# Self-Test: Binding the GAK System CofD-like Protein

The target is a bacterial GAK system CofD-like protein, and the binder is a 63-residue minibinder.

Target sequence: MPDESFDLSIAENGPRCLFFSGGTALRGVSRELMRHTANSVHVITPYDSGGSSAVLRRAFGMPAVGDIRNRLMALADLSEKGGREIFALFTYRFSRKESNADLAAELRRIAQGKHILVNLLPETKRPLIQDHIQYFLQVMPADFDLRGASIGNIVLTAGYLSHGRRLAPVIEIFSRLAGVRGAVCPAVDRDLHLAAELADGDIVVGQHLLTGKETGPLSSPIKRVWQTQALDSAAPVVSSAERDVCAHIESADLICYPVGSFYSSVVANLLPQGIGACVAANPCPKVFVPNPVGDPELLGHGVTDQVRVLRRYLQLSGAPEAAEVLGIVLVDRNQPYPGGLDISALEHLGVTVVDTSLASAESAPCFDPVLLTEALLSCLP

Starting binder sequence: MRIIRLKDFDNPEEYIEALEEYIEEWLREILKSEDDELEEAIEVYNAAMHLLKRAKNRLEERE

Predicted structure:
């Protein structure tokens, strides 16, 4: 008998662990958390400006939905009827090697219920999916590039456009459909982009340029980040945290700044005004989990530098005191930590360093989801 | 699991259709994978379907 089914009643009463994250780095931890709590909260960056996300954002003027889709699928209850089939549908991507006309024909077959990924769904779940894809087909531009497109992103985009350009109702609908065990919310519900100034004075606009995946490594360390209205503007804009995000932060039993792209996934979530104030107002433990291996955005940054950056951005978004927003740094000192891990320097900053095994032979060079989840839960009062 | 051979079919189009049915049946078996292996198994399925669609397109271009 699988351990998930045996522990479900315990998980429904489990702690509200809140994560400021994005991307896929927390996929394994999210899935492992479901064995311990149905109440985890995932504040997700909506800034992805590369690949197929760029196509959707350019066509519709919208926030990125790919990281939201990824987290919804990581938290989906695969034991629920239709859950595995929804997972398969939402993770399906169109080929980059087929013609756009062939892909449009495939999308029409999905909308008509003439596709295996829909035919495997329970009959009660099919109409919602088909209606959203049909809506997308009606509104997509004639020249919309479907190559590499995620079916899950298409569905979420259709929901966004048909629900008043609000992500919250869409996330609620598809959380219920997939039996999502937790809460997923965007840091902001606006079409904004991430910009950075490098130490050498260069300005980079667009998350895809910060991560280095498409353009290679940064020329010098990141000095600061901010939000901008468009990819062709470096002018700063100010956003405010959504009320629902603040409510989640204020009710959390633990707040985590986890592994992942440090600036574009973690710090970027801290930019909206009010975030720091909400974090500081909650007395729960605040845990930073630095990346054990290279992160291109961490050029010139040791773990001590990262703590200083997190505290700075939380104060800029409203926290009155640095100590209230980050009290624990969770590390495995046997890991490389490029840029340096100086435990004495961290302790002088007034943080508690928790040093425990977080990696296994199977997980290396990343942290083991089971070990990391156990260590995080051990930080609860 | 049944082995599907090109020589058992009258033409390449029938063979490709048989392969599509075989891969669809494989998806049903993939969906029975352990929870911690499911995502990787679906990625393998997606890659296989992309390869089959490329092969189907190349056969149609020859005709």
């Amino acid at each position: 008998m699988p351990d998930e089914s045996f522990d479900l009643s315990i998980a429904e009463n489990g702690p509200r662990c809140l994560f400021f994250s994005g991307g896929t780095a927390l996929r394994g931890v999210s899935r492992e958390l479901m064995r311990h709590t149905a109440n985890s909260v995932h504040v997700i960056t909506p800034y992805d400006s590369g690949g197929s996300s760029a196509v959707l954002r350019r066509a519709f003027g919208m926030p990125a939905v790919g990281d939201i889709r990824n987290r919804l699928m990581a938290l989906a209850d695969l034991s629920e009827k239709g859950g595995r089939e929804i997972f398969a549908l939402f993770t399906y991507r169109f080929s980059r090697k087929e013609s756009n006309a062939d892909l449009a024909a495939e999308l029409r077959r999905i909308a008509q219920g003439k596709h295996i990924l829909v035919n495997l769904l329970p009959e009660t779940k099919r109409p919602l999916i088909q209606d959203h894809i049909q809506y997308f087909l009606q509104v997509m531009p004639a020249d919309f590039d479907l190559r590499g497109a995620s079916i899950g992103n298409i569905v979420l985009t259709a929901g966004y456009l048909s629900h008043g350009r609000r992500l919250a109702p869409v996330i609620e609908i598809f959380s219920r459909l997939a039996g999502v065990r937790g809460a997923v919310c965007p840091a902001v519900d606006r079409d904004l982009h991430l910009a950075a100034e490098l130490a050498d004075g260069d300005i980079v606009v667009g998350q895809h340029l910060l991560t280095g995946k498409e353009t290679g490594p940064l020329s010098s360390p990141i000095k600061r980040v901010w939000q901008t209205q468009a990819l062709d503007s470096a002018a700063p804009v100010v956003s405010s945290a959504e009320r629902d995000v603040c409510a989640h932060i204020e009710s959390a039993d633990l707040i985590c700044y986890p592994v992942g792209s440090f600036y574009s996934s973690v710090v970027a979530n801290l930019l909206p005004q009010g975030i720091g104030a909400c974090v500081a107002a909650n007395p729960c433990p605040k845990v930073f989990v630095p990346n054990p291996v290279g992160d291109p955005e961490l050029l010139g940054h040791g773990v001590t530098d990262q703590v200083r950056v997190l505290r700075r951005y939380l104060q800029l978004s409203g926290a009155p005191e640095a100590a209230e927003v980050l009290g624990i740094v969770l590390v495995d000192r046997n890991q490389p930590y490029p840029g340096g891990l100086d435990i004495s320097a961290l302790e002088h900053l007034g943080v508690t360093v928790v040093d425990t095994s977080l990696a296994s032979a199977e997980s290396a060079p990343c942290f083991d989801p089971v070990l990391l989840t156990e260590a995080l839960l051990s930080c609860l009062p | 699991m049944r082995i599907i051979r090109l020589k058992d079919f009258d033409n390449p189009e029938e063979y490709i259709e048989a392969l599509e049915e075989y891969i669809e049946e494989w998806l049903r078996e993939i969906l029975k994978s352990e929870d911690d292996e499911l995502e990787e198994a679906i990625e393998v399925y997606n890659a296989a379907m992309h390869l089959l669609k490329r092969a189907k397109n190349r056969l149609e271009e020859r005709e």

Every structure here is computed, and every effect on binding is a call made from a structure prediction model's confidence in the interface, not from a lab measurement.

## Trial 1

Q: D35→P, E39→L and H50→N go into the starting design together. Good idea or bad idea for binding?

A: Bad idea; predicted binding drops, and the starting design remains the current lead. All three positions lie on the binder's helix 2. In the lead, D35 pairs its charge with target R84 and touches L78, E39 pairs with target R27 and rests against F87, and H50 hydrogen-bonds to the backbone of target R93 and S95. The model can't place the new variant reliably, so its contacts can't be read. Losing D35's negative charge beside R84 may be part of the cost, but the three replacements can't be separated.

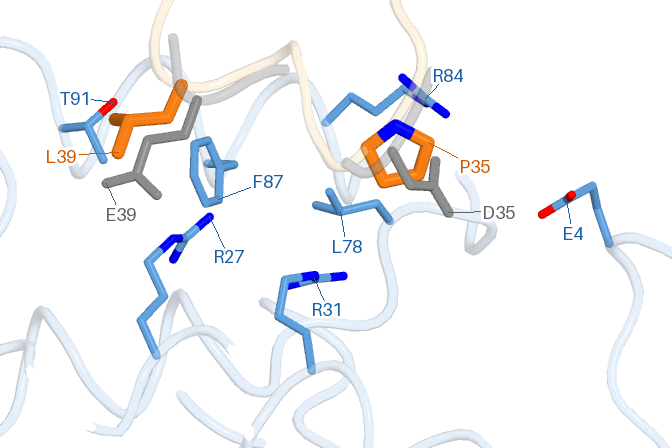
Close-up of E39→L and D35→P, with the old side chains in gray, the new ones in orange and target residues including R27, R84 and F87 in blue. These views use one predicted model apiece and draw its polar contacts as dashes; the description keeps to bonds found in a majority of the models.

## Trial 2

Q: Assuming the E24→Y variant were built, would it beat the current lead at binding the target?

A: Probably not; it is predicted to fall short, so E24 stays. E24 sits on the binder's helix 1, where it lies against target I116. No dependable placement emerges for the tyrosine variant, so there are no new contacts to compare. An aromatic ring could in principle suit a greasy residue like I116, so a plausible but unproven reason is that tyrosine is too bulky for the space.

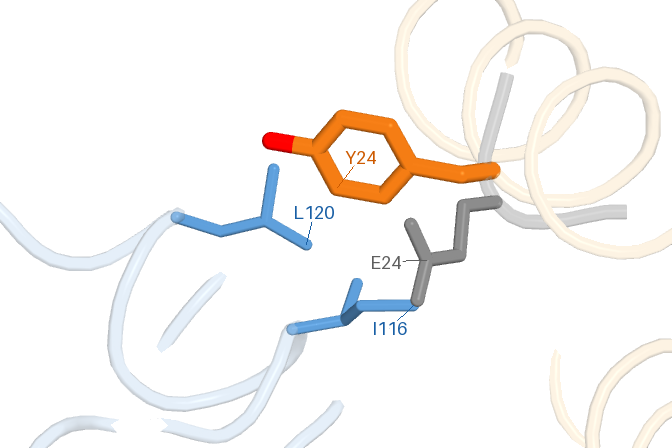
Close-up of E24→Y, with target residues I116 and L120 drawn.

## Trial 3

Q: Does combining E24→A, N46→A and K53→L cost anything in binding to the target?

A: Yes, a loss of binding is predicted, and none of the three is kept. E24 on helix 1 touches target I116. On helix 2, N46 touches target Y92, while K53 hydrogen-bonds to Y92, pairs its charge with E106 and also contacts E98. The variant's position on the target is too uncertain to show what replaces these contacts. One possible reason is that leucine brings no polar group to the site where K53 meets Y92 and E106, though the blame can't be assigned to one replacement.

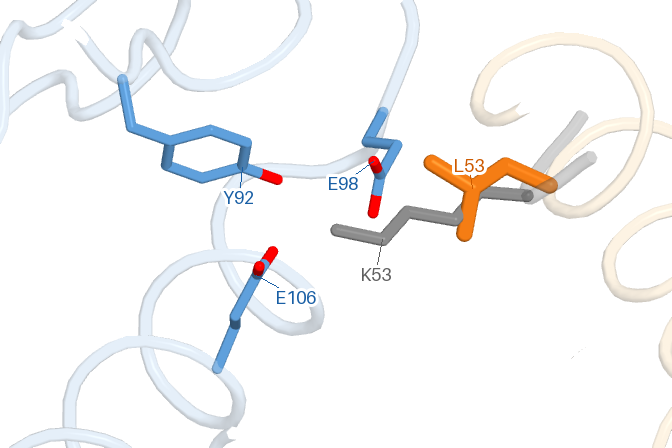
Close-up of K53→L, laid onto the earlier design's pose, with target residues Y92, E98 and E106 drawn.

## Trial 4

Q: Assume K53→N were introduced on its own. Is binding to the target predicted to drop?

A: No, it is predicted to rise, and by a large margin. K53→N is carried forward into a new current lead. The lysine's charge pairing with target E106 and its hydrogen bond to Y92 give way to asparagine's hydrogen bonds to E106 and R109. The binder also settles differently: E20 and I23 on helix 1 now reach target I116 and I42 reaches T91, while L27 leaves I116, L38 leaves L78 and I42 leaves A88. Asparagine is short, polar and uncharged, which may suit a spot between an acid and an arginine, but the shift may account for some of the gain.

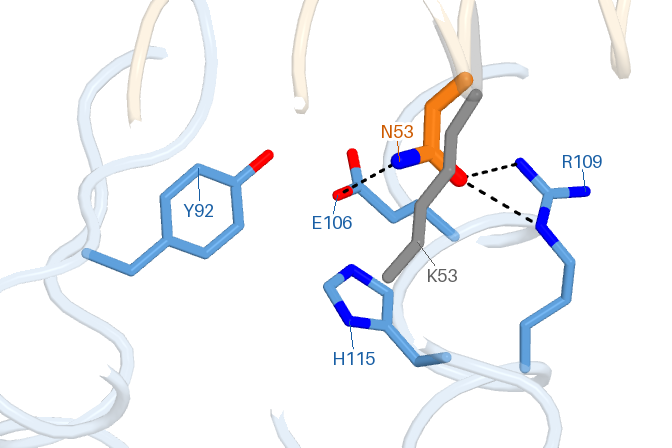
Close-up of K53→N, with the old binder laid onto the new pose and target residues Y92, E106, R109 and H115 drawn.

## Trial 5

Q: E39→W, M49→L and R54→E are added to the current lead, all on helix 2. Good idea or bad idea for binding?

A: Good idea; predicted affinity rises, and all three are carried forward. E39 pairs its charge with target R27 and R31 and touches F87. W39 gives up that pairing but lies against R27, R31, M73, A74 and F87. L49 keeps M49's contacts with Y92, I116 and L117 and loses H115. R54 pairs with target E98, whereas E54 places a like charge near it, which looks unfavorable on its own. Tryptophan's large aromatic surface may explain the gain, but the trial doesn't isolate it.

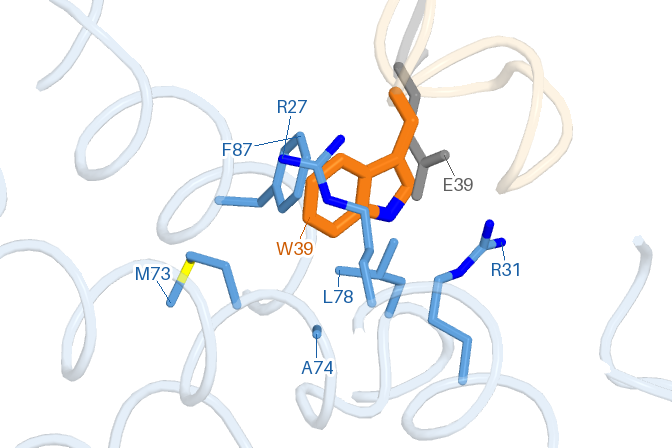
Close-up of E39→W, with target residues R27, R31, M73, A74 and F87 among those drawn.

## Trial 6

Q: Assuming the H50→N variant were built, would it beat the current lead at binding the target?

A: Probably not; the two are predicted to be about even, and H50 stays. On helix 2, H50 hydrogen-bonds to the backbone of target R93 and S95 and touches Y92, F94 and S95. N50 keeps the bond to the R93 backbone, adds one to Y92 and still touches S95. Both side chains are polar and can hydrogen-bond, which may be why little changes.

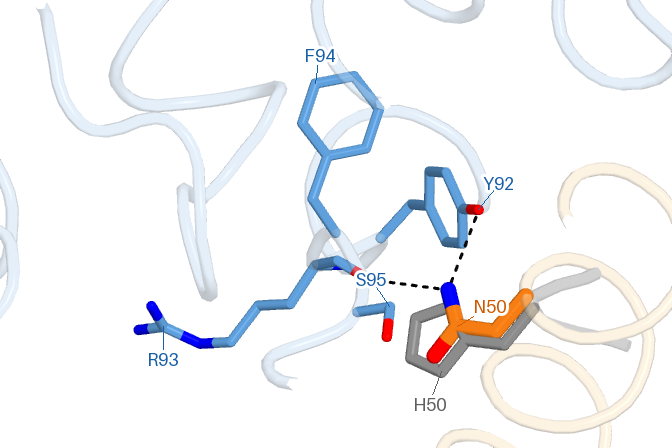
Close-up of H50→N, with target residues Y92, R93, F94 and S95 drawn.

## Trial 7

Q: Does combining D35→E, L38→M and H50→V cost anything in binding to the target?

A: Yes, a large loss of binding is predicted, and the current lead is unchanged. E35 still touches target L78, but its charge pairs with R31 instead of R84. M38 keeps L38's contacts with R84 and F87 and adds L78. V50 keeps only S95, losing both backbone hydrogen bonds, and R58 elsewhere on helix 2 loses its charge pairing with target E98 and D102. Valine's side chain can't hydrogen-bond, which makes position 50 a reasonable suspect, though not a proven one.

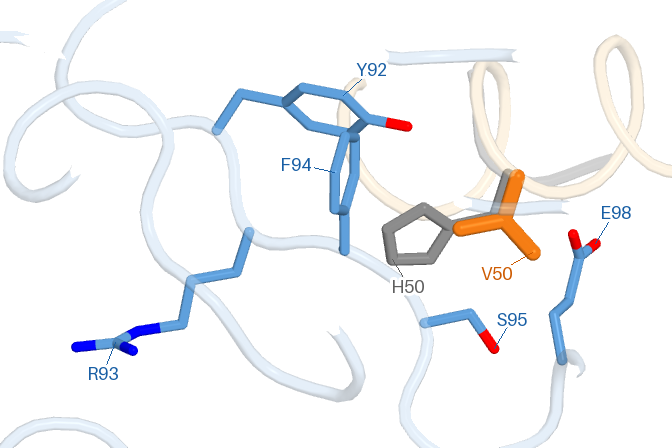
Close-up of H50→V, with target residues Y92, R93, F94, S95 and E98 drawn.

## Trial 8

Q: Assume I16→V were introduced. Is binding to the target predicted to drop?

A: No, it is predicted to stay about level, and I16 stays. This helix 1 residue has no lasting contact with the target, and neither does its replacement. Valine is only slightly smaller than isoleucine and equally greasy, so a small effect is unsurprising.

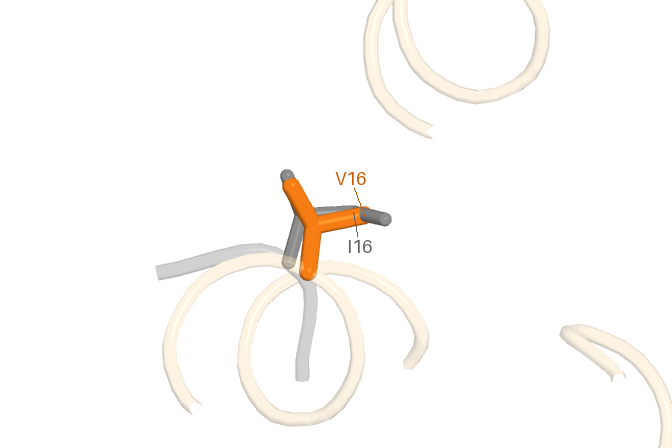
Close-up of I16→V, where no target residue is close enough to be drawn.

## Trial 9

Q: F9→Y, D35→E and H50→V are made together. Good idea or bad idea for binding?

A: Bad idea; predicted binding falls sharply, and nothing is carried forward. F9, in a loop, has no steady contact with the target. D35 pairs with target R84, and H50 bonds to the backbone of R93 and S95. The variant can't be positioned with confidence, so the new contacts are unknown. As in trial 7, valine takes away the hydrogen-bonding side chain at position 50, which may contribute, but the trial doesn't isolate it.

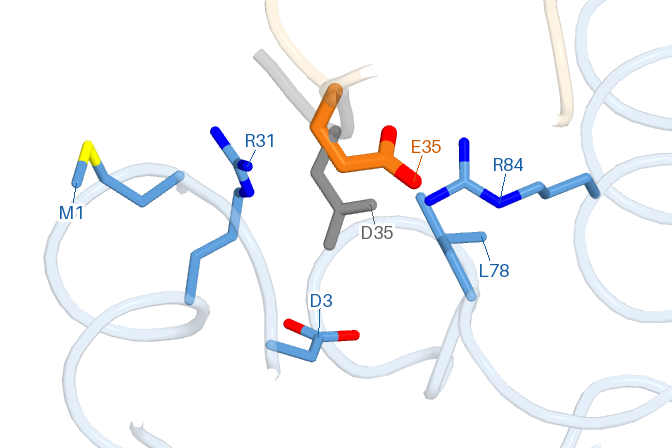
Close-up of D35→E, laid onto the earlier design's pose, with target residues including R31, L78 and R84 drawn.

## Trial 10

Q: Assuming the Y45→F variant were built, would it beat the current lead at binding the target?

A: Probably not; it is predicted to fall far short, so Y45 stays. On helix 2, Y45 hydrogen-bonds to target T91 and rests against A88. F45 has no steady contact with the target. Its neighbors rearrange: I42 trades T91 for A88, W39 trades A74 for T91, L38 loses R84 and E24 gains L120. Phenylalanine is tyrosine without the hydroxyl, so the lost hydrogen bond is the likeliest reason.

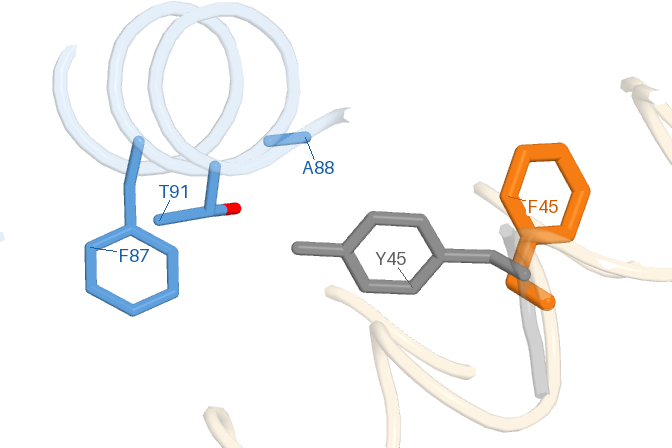
Close-up of Y45→F, with target residues F87, A88 and T91 drawn.

## Trial 11

Q: Does combining R28→Q, L38→F and Y45→F cost anything in binding to the target?

A: Yes, a large loss of binding is predicted, and the current lead stands. Q28 on helix 1 still touches target L120, as R28 does, and F38 on helix 2 keeps L38's contacts with R84 and F87. F45 loses A88 and the bond to T91, leaving only slight contact with I116 and L117. Elsewhere, D35 loses L78 and W39 loses M73 and A74, while E24 gains L120 and N57 gains a hydrogen bond to the backbone of D102. Trial 10 makes the missing hydroxyl at position 45 a likely contributor, but the other two replacements aren't cleared.

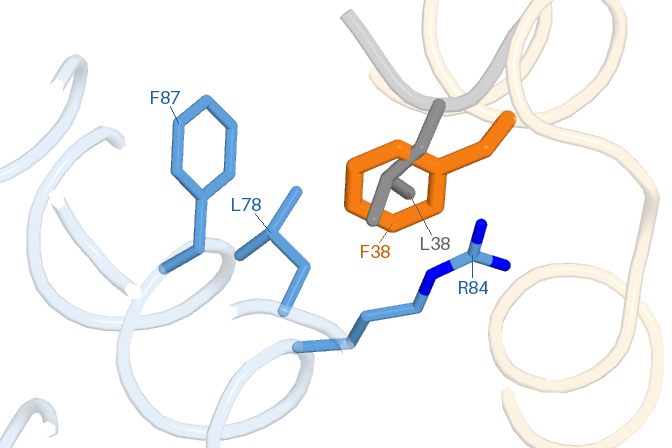
Close-up of L38→F, with target residues L78, R84 and F87 drawn.

## Trial 12

Q: Assume L27→T were introduced. Is binding to the target predicted to drop?

A: Yes, it is predicted to drop sharply, and L27 stays. On helix 1, L27 lies against target L120. T27 still touches L120 and adds R84, but the binder moves: E24 loses I116, R28 loses L120 and L31 loses E85, while N53 gains a hydrogen bond to E98. Threonine is smaller and more polar than leucine, so it is probably a weaker partner for greasy L120.

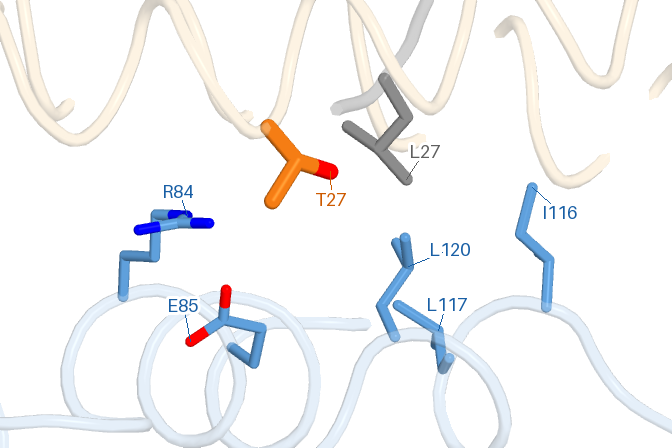
Close-up of L27→T, with target residues R84, E85, I116, L117 and L120 drawn.

## Trial 13

Q: I42→L is tried alone. Good idea or bad idea for binding?

A: Bad idea; predicted binding drops, and I42 stays. On helix 2, I42 touches target F87 and T91, while L42 touches F87 and A88. Nearby, Y45 loses both A88 and its hydrogen bond to T91, and W39 swaps A74 for T91. E24 gains L120, and N57 gains a bond to the D102 backbone. The two side chains are equally greasy but differently shaped, and that difference may be what disturbs Y45.

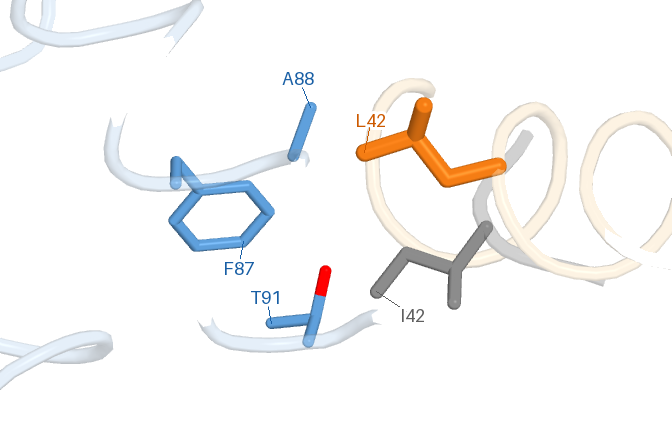
Close-up of I42→L, with target residues F87, A88 and T91 drawn.

## Trial 14

Q: Assuming a variant with I30→V, D35→E and N53→G were built, would it beat the current lead at binding the target?

A: Probably not; they are predicted to be about even, and the lead is kept. I30 on helix 1 has no steady contact with the target before or after. E35 keeps L78 but pairs with R31 instead of R84. G53, with no side chain to offer, loses the hydrogen bonds to E106 and R109 and only grazes R109. L31 gains A88. The contacts don't explain why that loss goes unpunished; opposing effects may cancel.

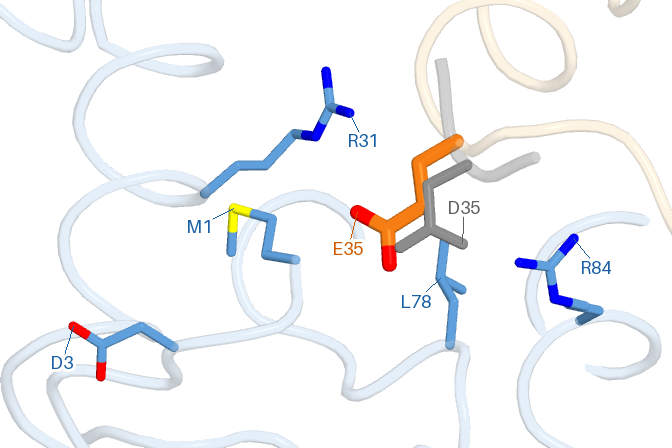
Close-up of D35→E, with target residues including R31, L78 and R84 drawn.

## Trial 15

Q: Does R58→Q cost anything in binding to the target?

A: No clear cost; predicted binding holds about steady, and R58 stays. On helix 2, R58 pairs its charge with target E98 and D102, and Q58 has no steady contact at all. Charged groups must shed water to pair, so these salt bridges may add little overall.

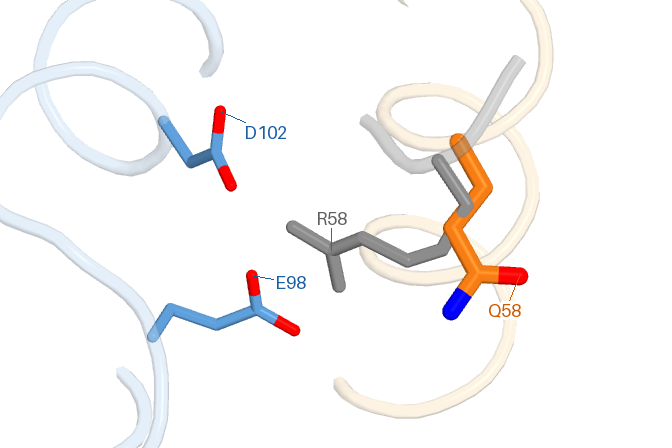
Close-up of R58→Q, with target residues E98 and D102 drawn.

## The Overall Best

The best design is the lead set in trial 5. It differs from the start by E39→W, M49→L, K53→N and R54→E, and is predicted to bind far better.

Final binder sequence: MRIIRLKDFDNPEEYIEALEEYIEEWLREILKSEDDELWEAIEVYNAALHLLNEAKNRLEERE

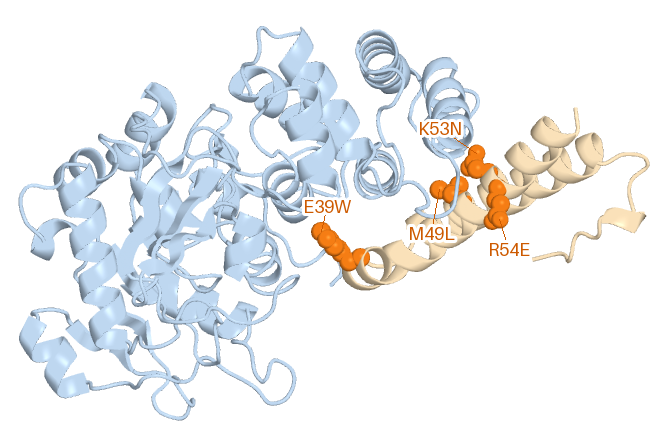
The whole final complex, with the target in pale blue, the binder in pale orange and the side chains that differ from the start as orange spheres.

## What This Target Wants From a Binder

The predictions favor a greasy helix 1 face, with leucine at position 27 against target L120. On helix 2, they favor isoleucine at 42 beside F87 and T91, and tyrosine at 45, whose hydroxyl bonds to T91. These three have the clearest support, since each was tested alone.

Position 53 favors asparagine over lysine near E106 and R109, although glycine held level in a combination. Position 50 accepts histidine or asparagine; valine appeared only in combinations that fell sharply. Position 35 seems to want an acid near R84 and R31, with glutamate tolerated in one combination. Tryptophan at 39 offers broad contact around R27, R31 and F87, but its benefit was never separated from its companions'.

The predictions advise against tyrosine at 24, removing the hydroxyl at 45, and trading leucine for threonine at 27. They also caution against judging a replacement by its contacts alone: R58 lost two salt bridges at little predicted cost.